Biochemist: How does an antibody grip a site where acidic and basic side chains crowd around a tryptophan and stretches of exposed backbone? The target is a lipoprotein SmpA/OmlA domain-containing protein from Roseateles, and the binder is an Fv.

Target: MSARRTRGPVSRRQLLLGLAALAAGCAMTPAIRHDQLSLLSKGQTPAQVQALLGLPPLAQRSLTVEGRTLELHRYVLMTGSQPEVYVLAYEWGRLLYWGSIPEFKRQADPDLVRAITMMVGV

Starting design: VH: EVKLQESGGGLVQPGGSMKLSCVASGFTLSDTLMSWVRQSPEKGLEWVAEISVGPGNVATHYAESVKGKFIISRDDSKSRLYLQMNSLRAEDTGIYYCVLFIFNGRPTMYWGQGTSVTVSS VL: DIQLTQSPAFMAASPGEKVTITCSVSSSISTSALHWYQQKSETSPKPWIYGTSNLASGVPVRFSGSGSGTSYSLTISSMEAEDAATYYCQQSQEPPVTFGGGTKLEIK

Predicted starting complex, target first:
């Protein structure tokens, strides 16, 4: 890593091209498609969901809220050109709800609202 | 109030067929998972089959021991769950329970009282 | 298929004794996907503990559950006669959903 800066001055254009390549690599982060959401239904197990989406979650977290154990799985959803954090909630090991962060915060179930707030810290 | 009532059990000869039924009432049909669970002294509790309804599809899953022999189905217009059992053997003997999982709000599970199936000559 | 192995298969306990029943899972599962049922003679199983540690409605506080990964347990802090029953663990991480073989608990 240190050798990349010792070959003499790297032009601003070569440096910018390197940064663009890194940004392009980040843009290749796996994401679920909006049309895949229609495959989801309540009661699916985590293994069934992973098979349907074709991706593992990017992160997962167990939370206990008001005497309920919830498992939250985080994904990235592409809506048009915009990536968005997308969350699947399980209880009893069964899919209960899925949505974006704003959709979770508008849930009538206050325990889901509390769980997403705990997960994202805001 | 949710109620589950199984029927259709009884005595059947090996190689025979039998159809179990479960009537379910007192709930909204969307966002439900319905299952058959059996119990025998030799194998204890065994989840036999399950059927769910999601947007645009119905999904079924079977225990390996009954795959190809049993068919789970549901008729939501009649609030009924069925289990068609074919090519029955002695190891299929047991008490068969109807199980309903409702995901409207906090998930809730209900069990019926069971119907007895005996496979014997 | 995920296999669940319960230990012991049978035990007896005196009133007031601490009881621990274990469930070993053949591969790691989420704590949200491990559940316990109580079954008494002549009745269907009742949900007892779900998501490893959450007591179902009406379950006495002397019951507790714990565990993670491949190792889970149900504990009764002080045995009472009404606790005599068969206890089953169950996983819902992946189909087919599977049960343990059961632990028959009797009062001495």
């Amino acid at each position: 890593m240190s050798a990349r800066r010792t070959r003499g001055p790297v032009s601003r254009r070569q440096l910018l091209l390197g940064l663009a390549a890194l940004a392009a690599g980040c843009a290749m982060t796996p994401a679920i498609r909006h049309d895949q959401l229609s495959l989801l239904s309540k009661g699916q197990t985590p293994a069934q969901v992973q098979a349907l989406l074709g991706l593992p979650p990017l992160a997962q977290r167990s939370l206990t809220v008001e005497g309920r154990t919830l498992e939250l799985h985080r994904y990235v959803l592409m809506t048009g050109s915009q990536p968005e954090v997308y969350v699947l909630a399980y209880e009893w090991g069964r899919l209960l709800y899925w949505g974006s962060i704003p959709e979770f915060k508008r849930q009538a179930d206050p325990d889901l609202v509390r769980a997403i707030t705990m997960m994202v810290g805001v | 109030e949710v109620k589950l009532q199984e029927s259709g059990g009884g005595l059947v000869q090996p190689g025979g067929s039998m159809k179990l039924s479960c009537v379910a009432s007192g709930f909204t049909l969307s966002d439900t998972l319905m299952s058959w669970v059996r119990q025998s002294p030799e194998k204890g509790l065994e989840w036999v089959a399950e059927i769910s309804v999601g947007p645009g599809n119905v999904a079924t899953h079977y225990a390996e021991s009954v795959k190809g022999k049993f068919i789970i189905s549901r008729d939501d217009s009649k609030s009924r769950l069925y289990l068609q059992m074919n090519s029955l053997r002695a190891e299929d003997t047991g008490i068969y329970y109807c199980v309903l999982f409702i995901f409207n709000g906090r998930p809730t599970m209900y069990w019926g009282q069971g119907t007895s199936v005996t496979v014997s000559s | 298929d995920i296999q669940l192995t319960q230990s012991p298969a049978f035990m007896a306990a005196s009133p007031g004794e601490k009881v621990t029943i274990t469930c070993s899972v053949s591969s790691s599962i989420s704590t949200s996907a491990l559940h316990w049922y109580q079954q008494k003679s002549e009745t269907s199983p009742k949900p007892w503990i779900y998501g490893t540690s959450n007591l179902a409605s009406g379950v006495p506080v002397r019951f507790s559950g714990s565990g993670s990964g491949t190792s889970y347990s149900l504990t009764i802090s002080s045995m009472e006669a009404e606790d005599a029953a068969t206890y089953y663990c169950q996983q819902s991480q992946e189909p087919p959903v599977t049960f343990g073989g059961g632990t028959k608990l009797e009062i001495k």

Structural biologist: It has to cover nonpolar surface while accommodating both kinds of charge. All the structures and outcomes here are computed predictions, so real binding may differ. H: and L: mark the binder's heavy and light chains, each numbered sequentially, and target residues have no prefix. Each round mutates the template, the best design so far.

Biochemist: Should H:G54P with L:S92R be avoided?

Structural biologist: Yes, predicted binding drops sharply, so the starting design remains the template. L:Ser92 hydrogen-bonds to the Trp92 backbone. Arginine lies against Trp92 but loses that bond and brings positive charge near Arg94, while L:Gln93 leaves Pro46. Either residue at H:54 only grazes Ser41, which makes the arginine the likelier cause, though it is not tested alone.

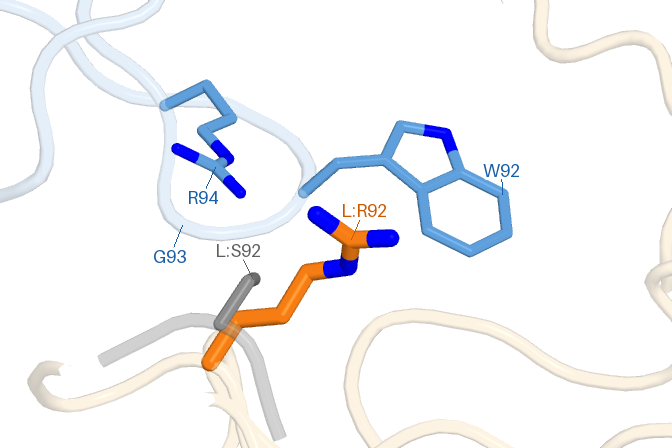
L:S92R near Trp92, Gly93 and Arg94, with the old side chain gray, the new one orange and target residues blue. These views use one predicted model apiece and draw its polar contacts as dashes; only those that persist from model to model count as bonds in the text.

Biochemist: What does L:N54S do to binding?

Structural biologist: It strengthens predicted binding and enters the template. Like asparagine, this CDR-L2 serine touches Arg68 and hydrogen-bonds to Thr69, but it also bonds to the backbones of Gly67 and Thr69. Elsewhere, L:Ser32 gains a bond to Glu71, and L:Tyr50 one to Glu91. The shorter side chain may let the light chain settle closer.

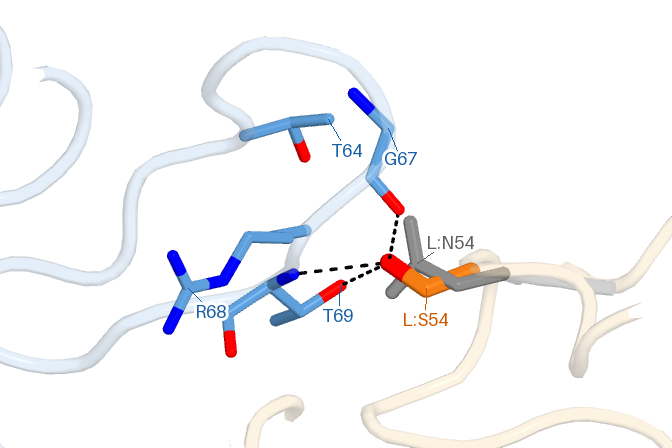
L:N54S beside Gly67, Arg68 and Thr69.

Biochemist: Is H:F101L with L:A33S a neutral change for binding?

Structural biologist: No, it is predicted to be beneficial, and both mutations carry forward. Leucine in CDR-H3 keeps phenylalanine's contacts with Trp92 and Arg94, while L:Ser33 brushes Pro46 as well as Gly93. H:Phe103 gains contact with Leu96 but loses its backbone bond to Lys42, and L:Ser32 loses its bond to Glu71. Leucine may fit more easily, but neither mutation can take sole credit.

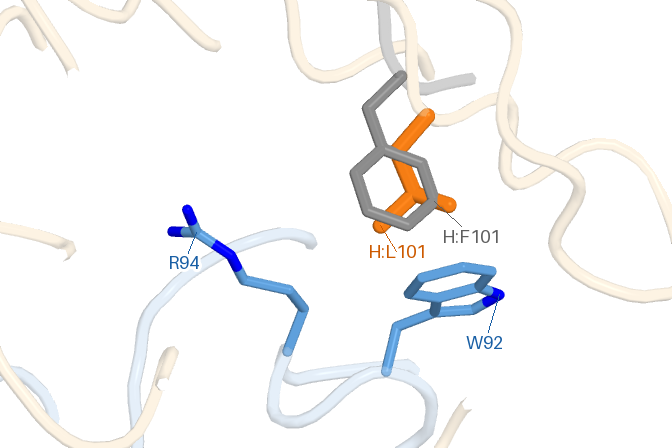
H:F101L with Trp92 and Arg94.

Biochemist: Does the variant with H:S52Q and H:P107S represent an improvement?

Structural biologist: No, modelled binding is neither better nor worse, and the template stays. Where H:Ser52 skims Ser41 and Lys42, glutamine hydrogen-bonds to Gln48 and the Gly43 backbone. H:Ser107 adds bonds to Glu91 and Trp92 but gives up proline's contact with Leu96. Polar groups must shed water to pair up, which may be why the extra bonds bring no net gain.

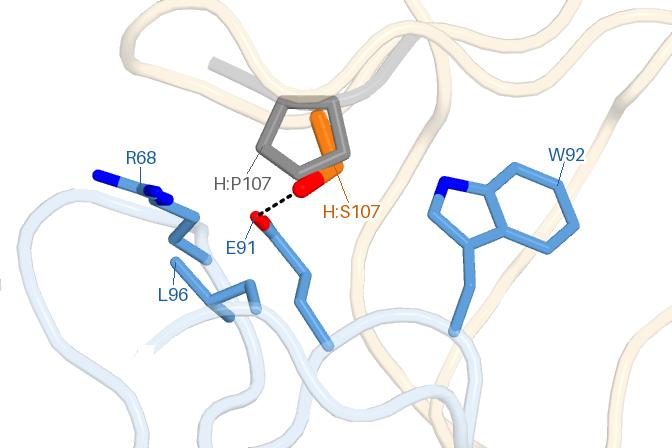
H:P107S among Arg68, Glu91, Trp92 and Leu96.

Biochemist: Should H:E50R with H:P107G be avoided?

Structural biologist: Yes, expected binding falls steeply, and neither is kept. H:Glu50 forms a salt bridge with Arg94. Arginine puts a like charge there instead, although it bonds to Gln48, and the binder shifts on the target. H:Gly107 trades proline's packing for backbone bonds to Glu91 and Trp92. Charge reversal is the more obvious suspect, but a looser loop could contribute.

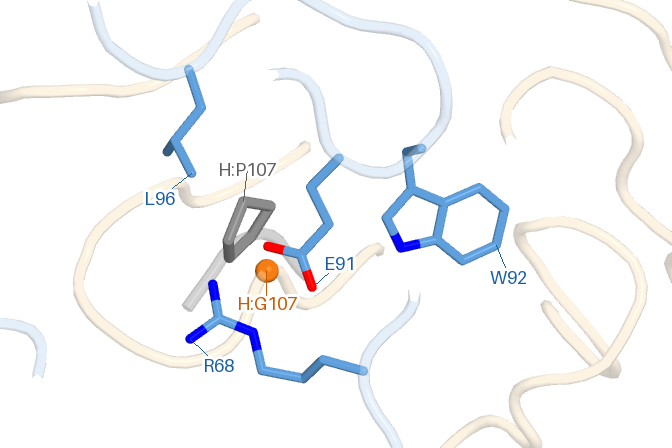
H:P107G among Arg68, Glu91, Trp92 and Leu96.

Biochemist: What do H:P107Y and L:S32F do to binding?

Structural biologist: They weaken it in the prediction, so the template stands. Both rings reach further than the residues they replace, tyrosine adding Gly43, Arg94 and Leu95, and phenylalanine adding Pro46, His73 and Tyr90. H:Arg106 even gains a salt bridge with Glu91. However, H:Asp31 loses its bridge to Lys42, and H:Phe103 comes away from Gly43 and Arg94. The added bulk may displace more useful contacts than it creates.

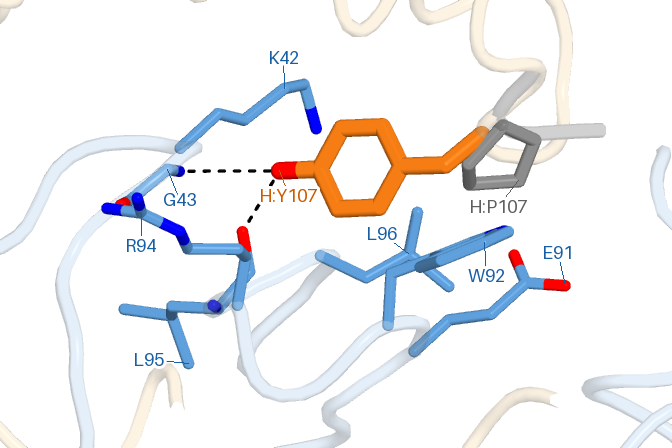
H:P107Y with Gly43, Glu91, Arg94, Leu95 and Leu96.

Biochemist: Is L:S53R neutral as far as binding goes?

Structural biologist: Yes, it is computed to be neutral and is not adopted. Serine hardly reaches Thr64 and Thr69, whereas arginine hydrogen-bonds to Ser62 and Thr64. H:Arg106 also picks up the Glu66 backbone, but H:His61 loses its bond to Gln48, possibly offsetting the gains.

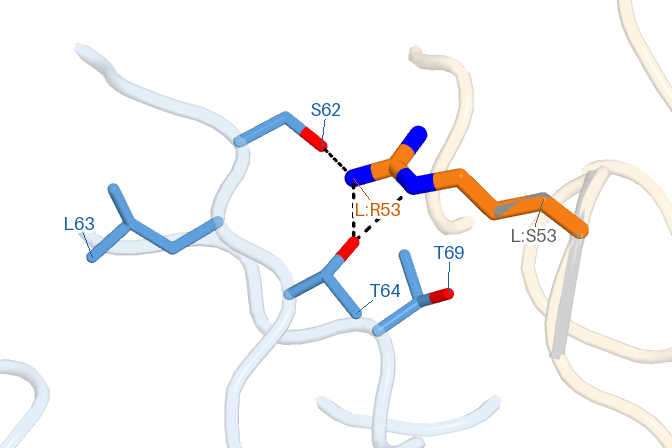
L:S53R near Ser62, Thr64 and Thr69.

Biochemist: Does H:L101Y improve binding to the target?

Structural biologist: No, it is a predicted regression, so leucine stays. Tyrosine lies against the same Trp92 and Arg94, and the contacts don't explain the loss. Together with the round that replaces phenylalanine here, it suggests that an aliphatic side chain fits this space better than a ring.

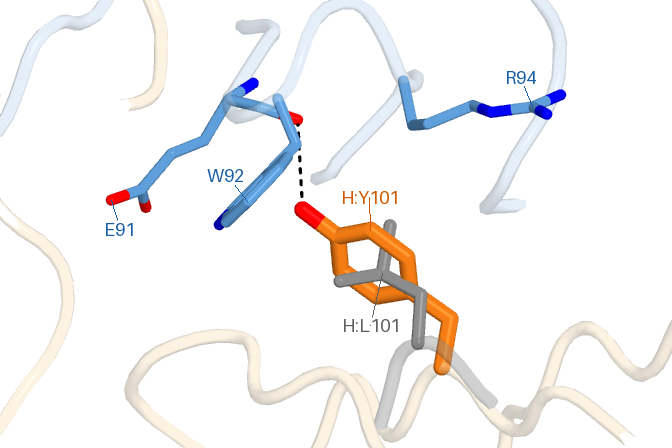
H:L101Y beside Glu91, Trp92 and Arg94.

Biochemist: Should L:Q93Y be avoided?

Structural biologist: Not necessarily. It is modelled as neutral, and the template keeps glutamine. Both residues rest on Pro46 and pair backbone to backbone with Ala47, and tyrosine adds a backbone bond to Thr45. This CDR-L3 position works largely through its main chain, which may explain its tolerance.

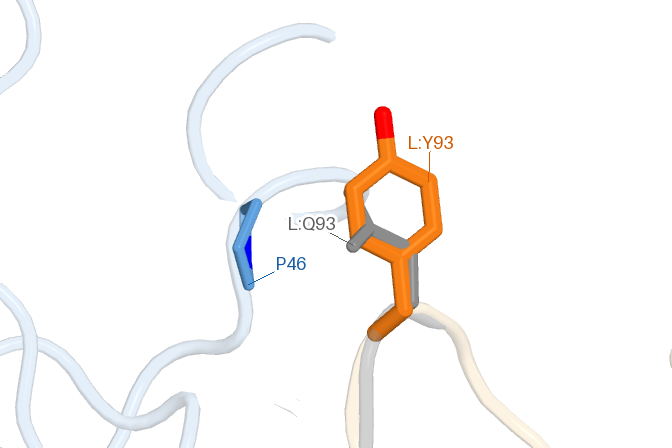
L:Q93Y next to Pro46.

Biochemist: What does H:V53P do to binding?

Structural biologist: Nothing notable. Predicted binding holds steady, and valine remains. Valine has no consistent contact with the target, while proline leans on Lys42. H:Asp31 stops packing against that same lysine, so one contact seems to replace another.

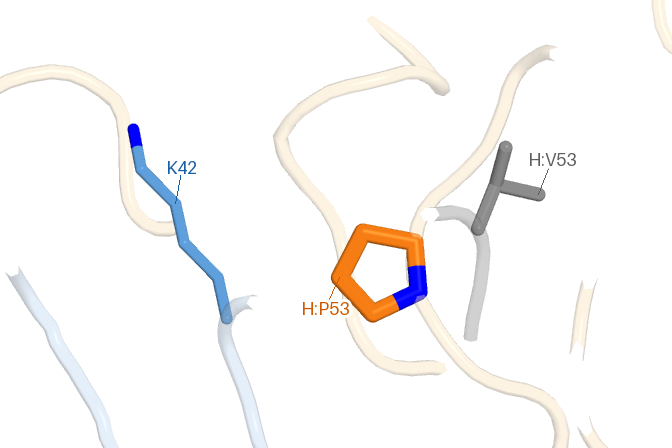
H:V53P next to Lys42.

Biochemist: Is L:A56L with L:P95I a neutral change?

Structural biologist: No, it benefits predicted binding, and both join the template. L:Ala56 makes no lasting contact, but leucine reaches Trp92, which L:Pro47 now leaves. L:Ile95 covers Thr45 and Gln48, as proline does. Better nonpolar cover for the tryptophan is a plausible reason, though the isoleucine may matter too.

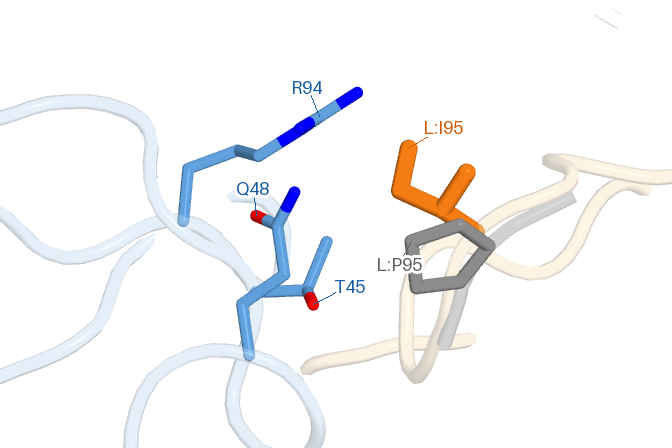
L:P95I with Thr45, Gln48 and Arg94.

Biochemist: Does the L:S30G variant represent an improvement?

Structural biologist: No, expected binding is about the same, so serine is retained. Glycine lacks the hydroxyl that bonds to Glu71, but nearby L:Ser32 forms new bonds to that glutamate and may compensate.

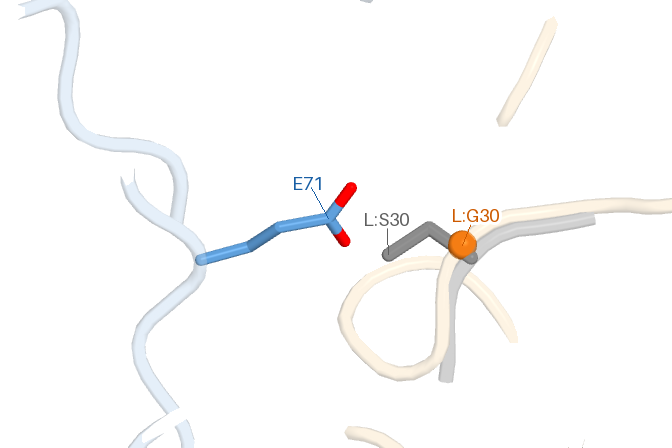
L:S30G beside Glu71.

Biochemist: Should H:R106T with L:T31Y be avoided?

Structural biologist: Not necessarily. The pair is predicted to be neutral, leaving the template unchanged. Threonine still touches Arg68 and removes the like charge beside it. Tyrosine exchanges a hydrogen bond to Ser62 for packing against Ser62 and Thr69. The effects may cancel, or both may be small.

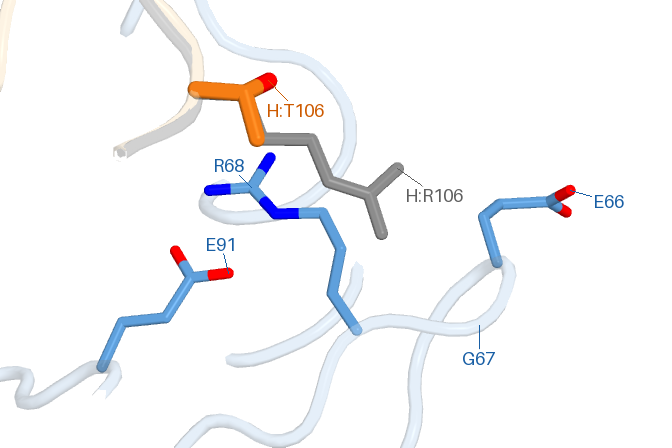
H:R106T near Glu66, Gly67, Arg68 and Glu91.

Biochemist: What do H:F103N and L:S53I do to binding?

Structural biologist: Computed binding holds steady, and neither carries forward. H:Phe103 spreads across Lys42, Gly43, Arg94 and Leu96, whereas asparagine merely grazes Lys42 and Leu96. Isoleucine firms up serine's faint contact with Thr64, and L:Ser32 bonds to Glu71. Either these gains compensate, or the ring matters less than its contacts suggest.

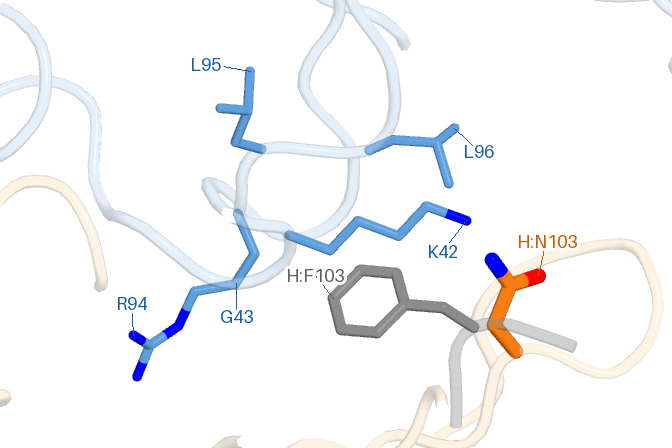
H:F103N among Lys42, Gly43, Arg94 and Leu96.

Biochemist: Is L:S30R with L:S33Q neutral for binding?

Structural biologist: Yes, it is neutral in the prediction, so the template holds. Arginine turns the hydrogen bond with Glu71 into a salt bridge and reaches Gln60, while glutamine sits more fully against Pro46 and Gly93. Perhaps balancing this, backbone-mediated bonds disappear between L:Ser32 and Gly93, L:Ser92 and Trp92, and L:Gln93 and Thr45.

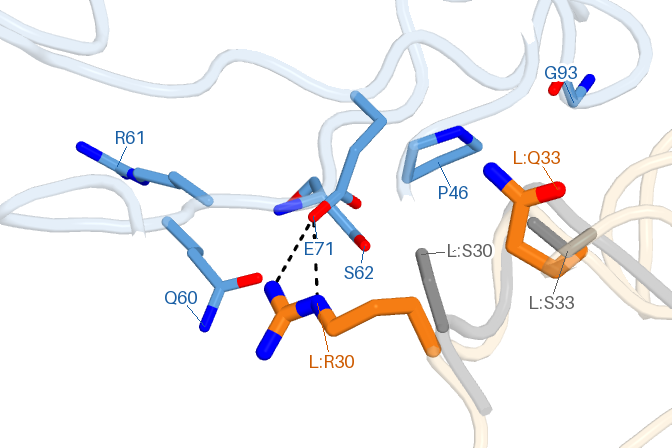
L:S30R and L:S33Q with Pro46, Gln60, Glu71 and Gly93.

Biochemist: Which design comes out best overall?

Structural biologist: The one carrying H:F101L, L:A33S, L:N54S, L:A56L and L:P95I. It is predicted to bind far better than the start, with a confidently modelled interface.

Final design: VH: EVKLQESGGGLVQPGGSMKLSCVASGFTLSDTLMSWVRQSPEKGLEWVAEISVGPGNVATHYAESVKGKFIISRDDSKSRLYLQMNSLRAEDTGIYYCVLLIFNGRPTMYWGQGTSVTVSS VL: DIQLTQSPAFMAASPGEKVTITCSVSSSISTSSLHWYQQKSETSPKPWIYGTSSLLSGVPVRFSGSGSGTSYSLTISSMEAEDAATYYCQQSQEIPVTFGGGTKLEIK

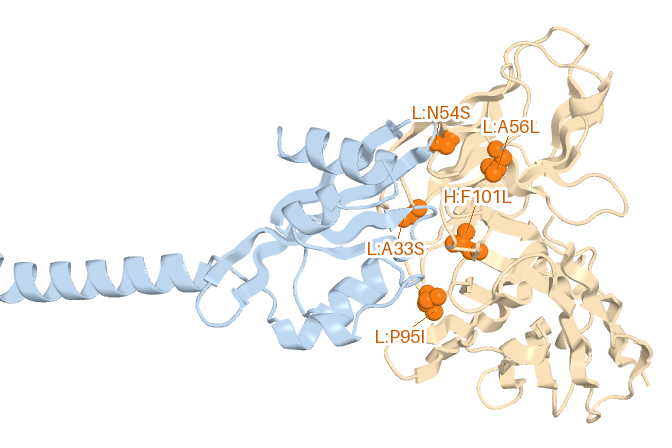
The whole final complex, with the target pale blue, the binder pale orange and side chains that differ from the start as orange spheres.

Biochemist: So what does this target want from a binder?

Structural biologist: The predictions favor enclosing Trp92 with H:Leu101, H:Met109, L:His35, L:Tyr50 and L:Leu56, while acidic H:Asp31 and H:Glu50 face Lys42 and Arg94. They favor small hydrogen-bonding side chains at L:54 and L:92, where target backbone is within reach, and nonpolar packing from H:Pro107 and L:Ile95. Positions L:30, L:53, L:93 and H:53 look tolerant.

They argue against tyrosine at H:101 and, on the evidence of paired mutations only, against arginine near Arg94 or large rings at both H:107 and L:32. Added contacts often bring no predicted gain, especially when existing salt bridges or backbone bonds are lost along the way.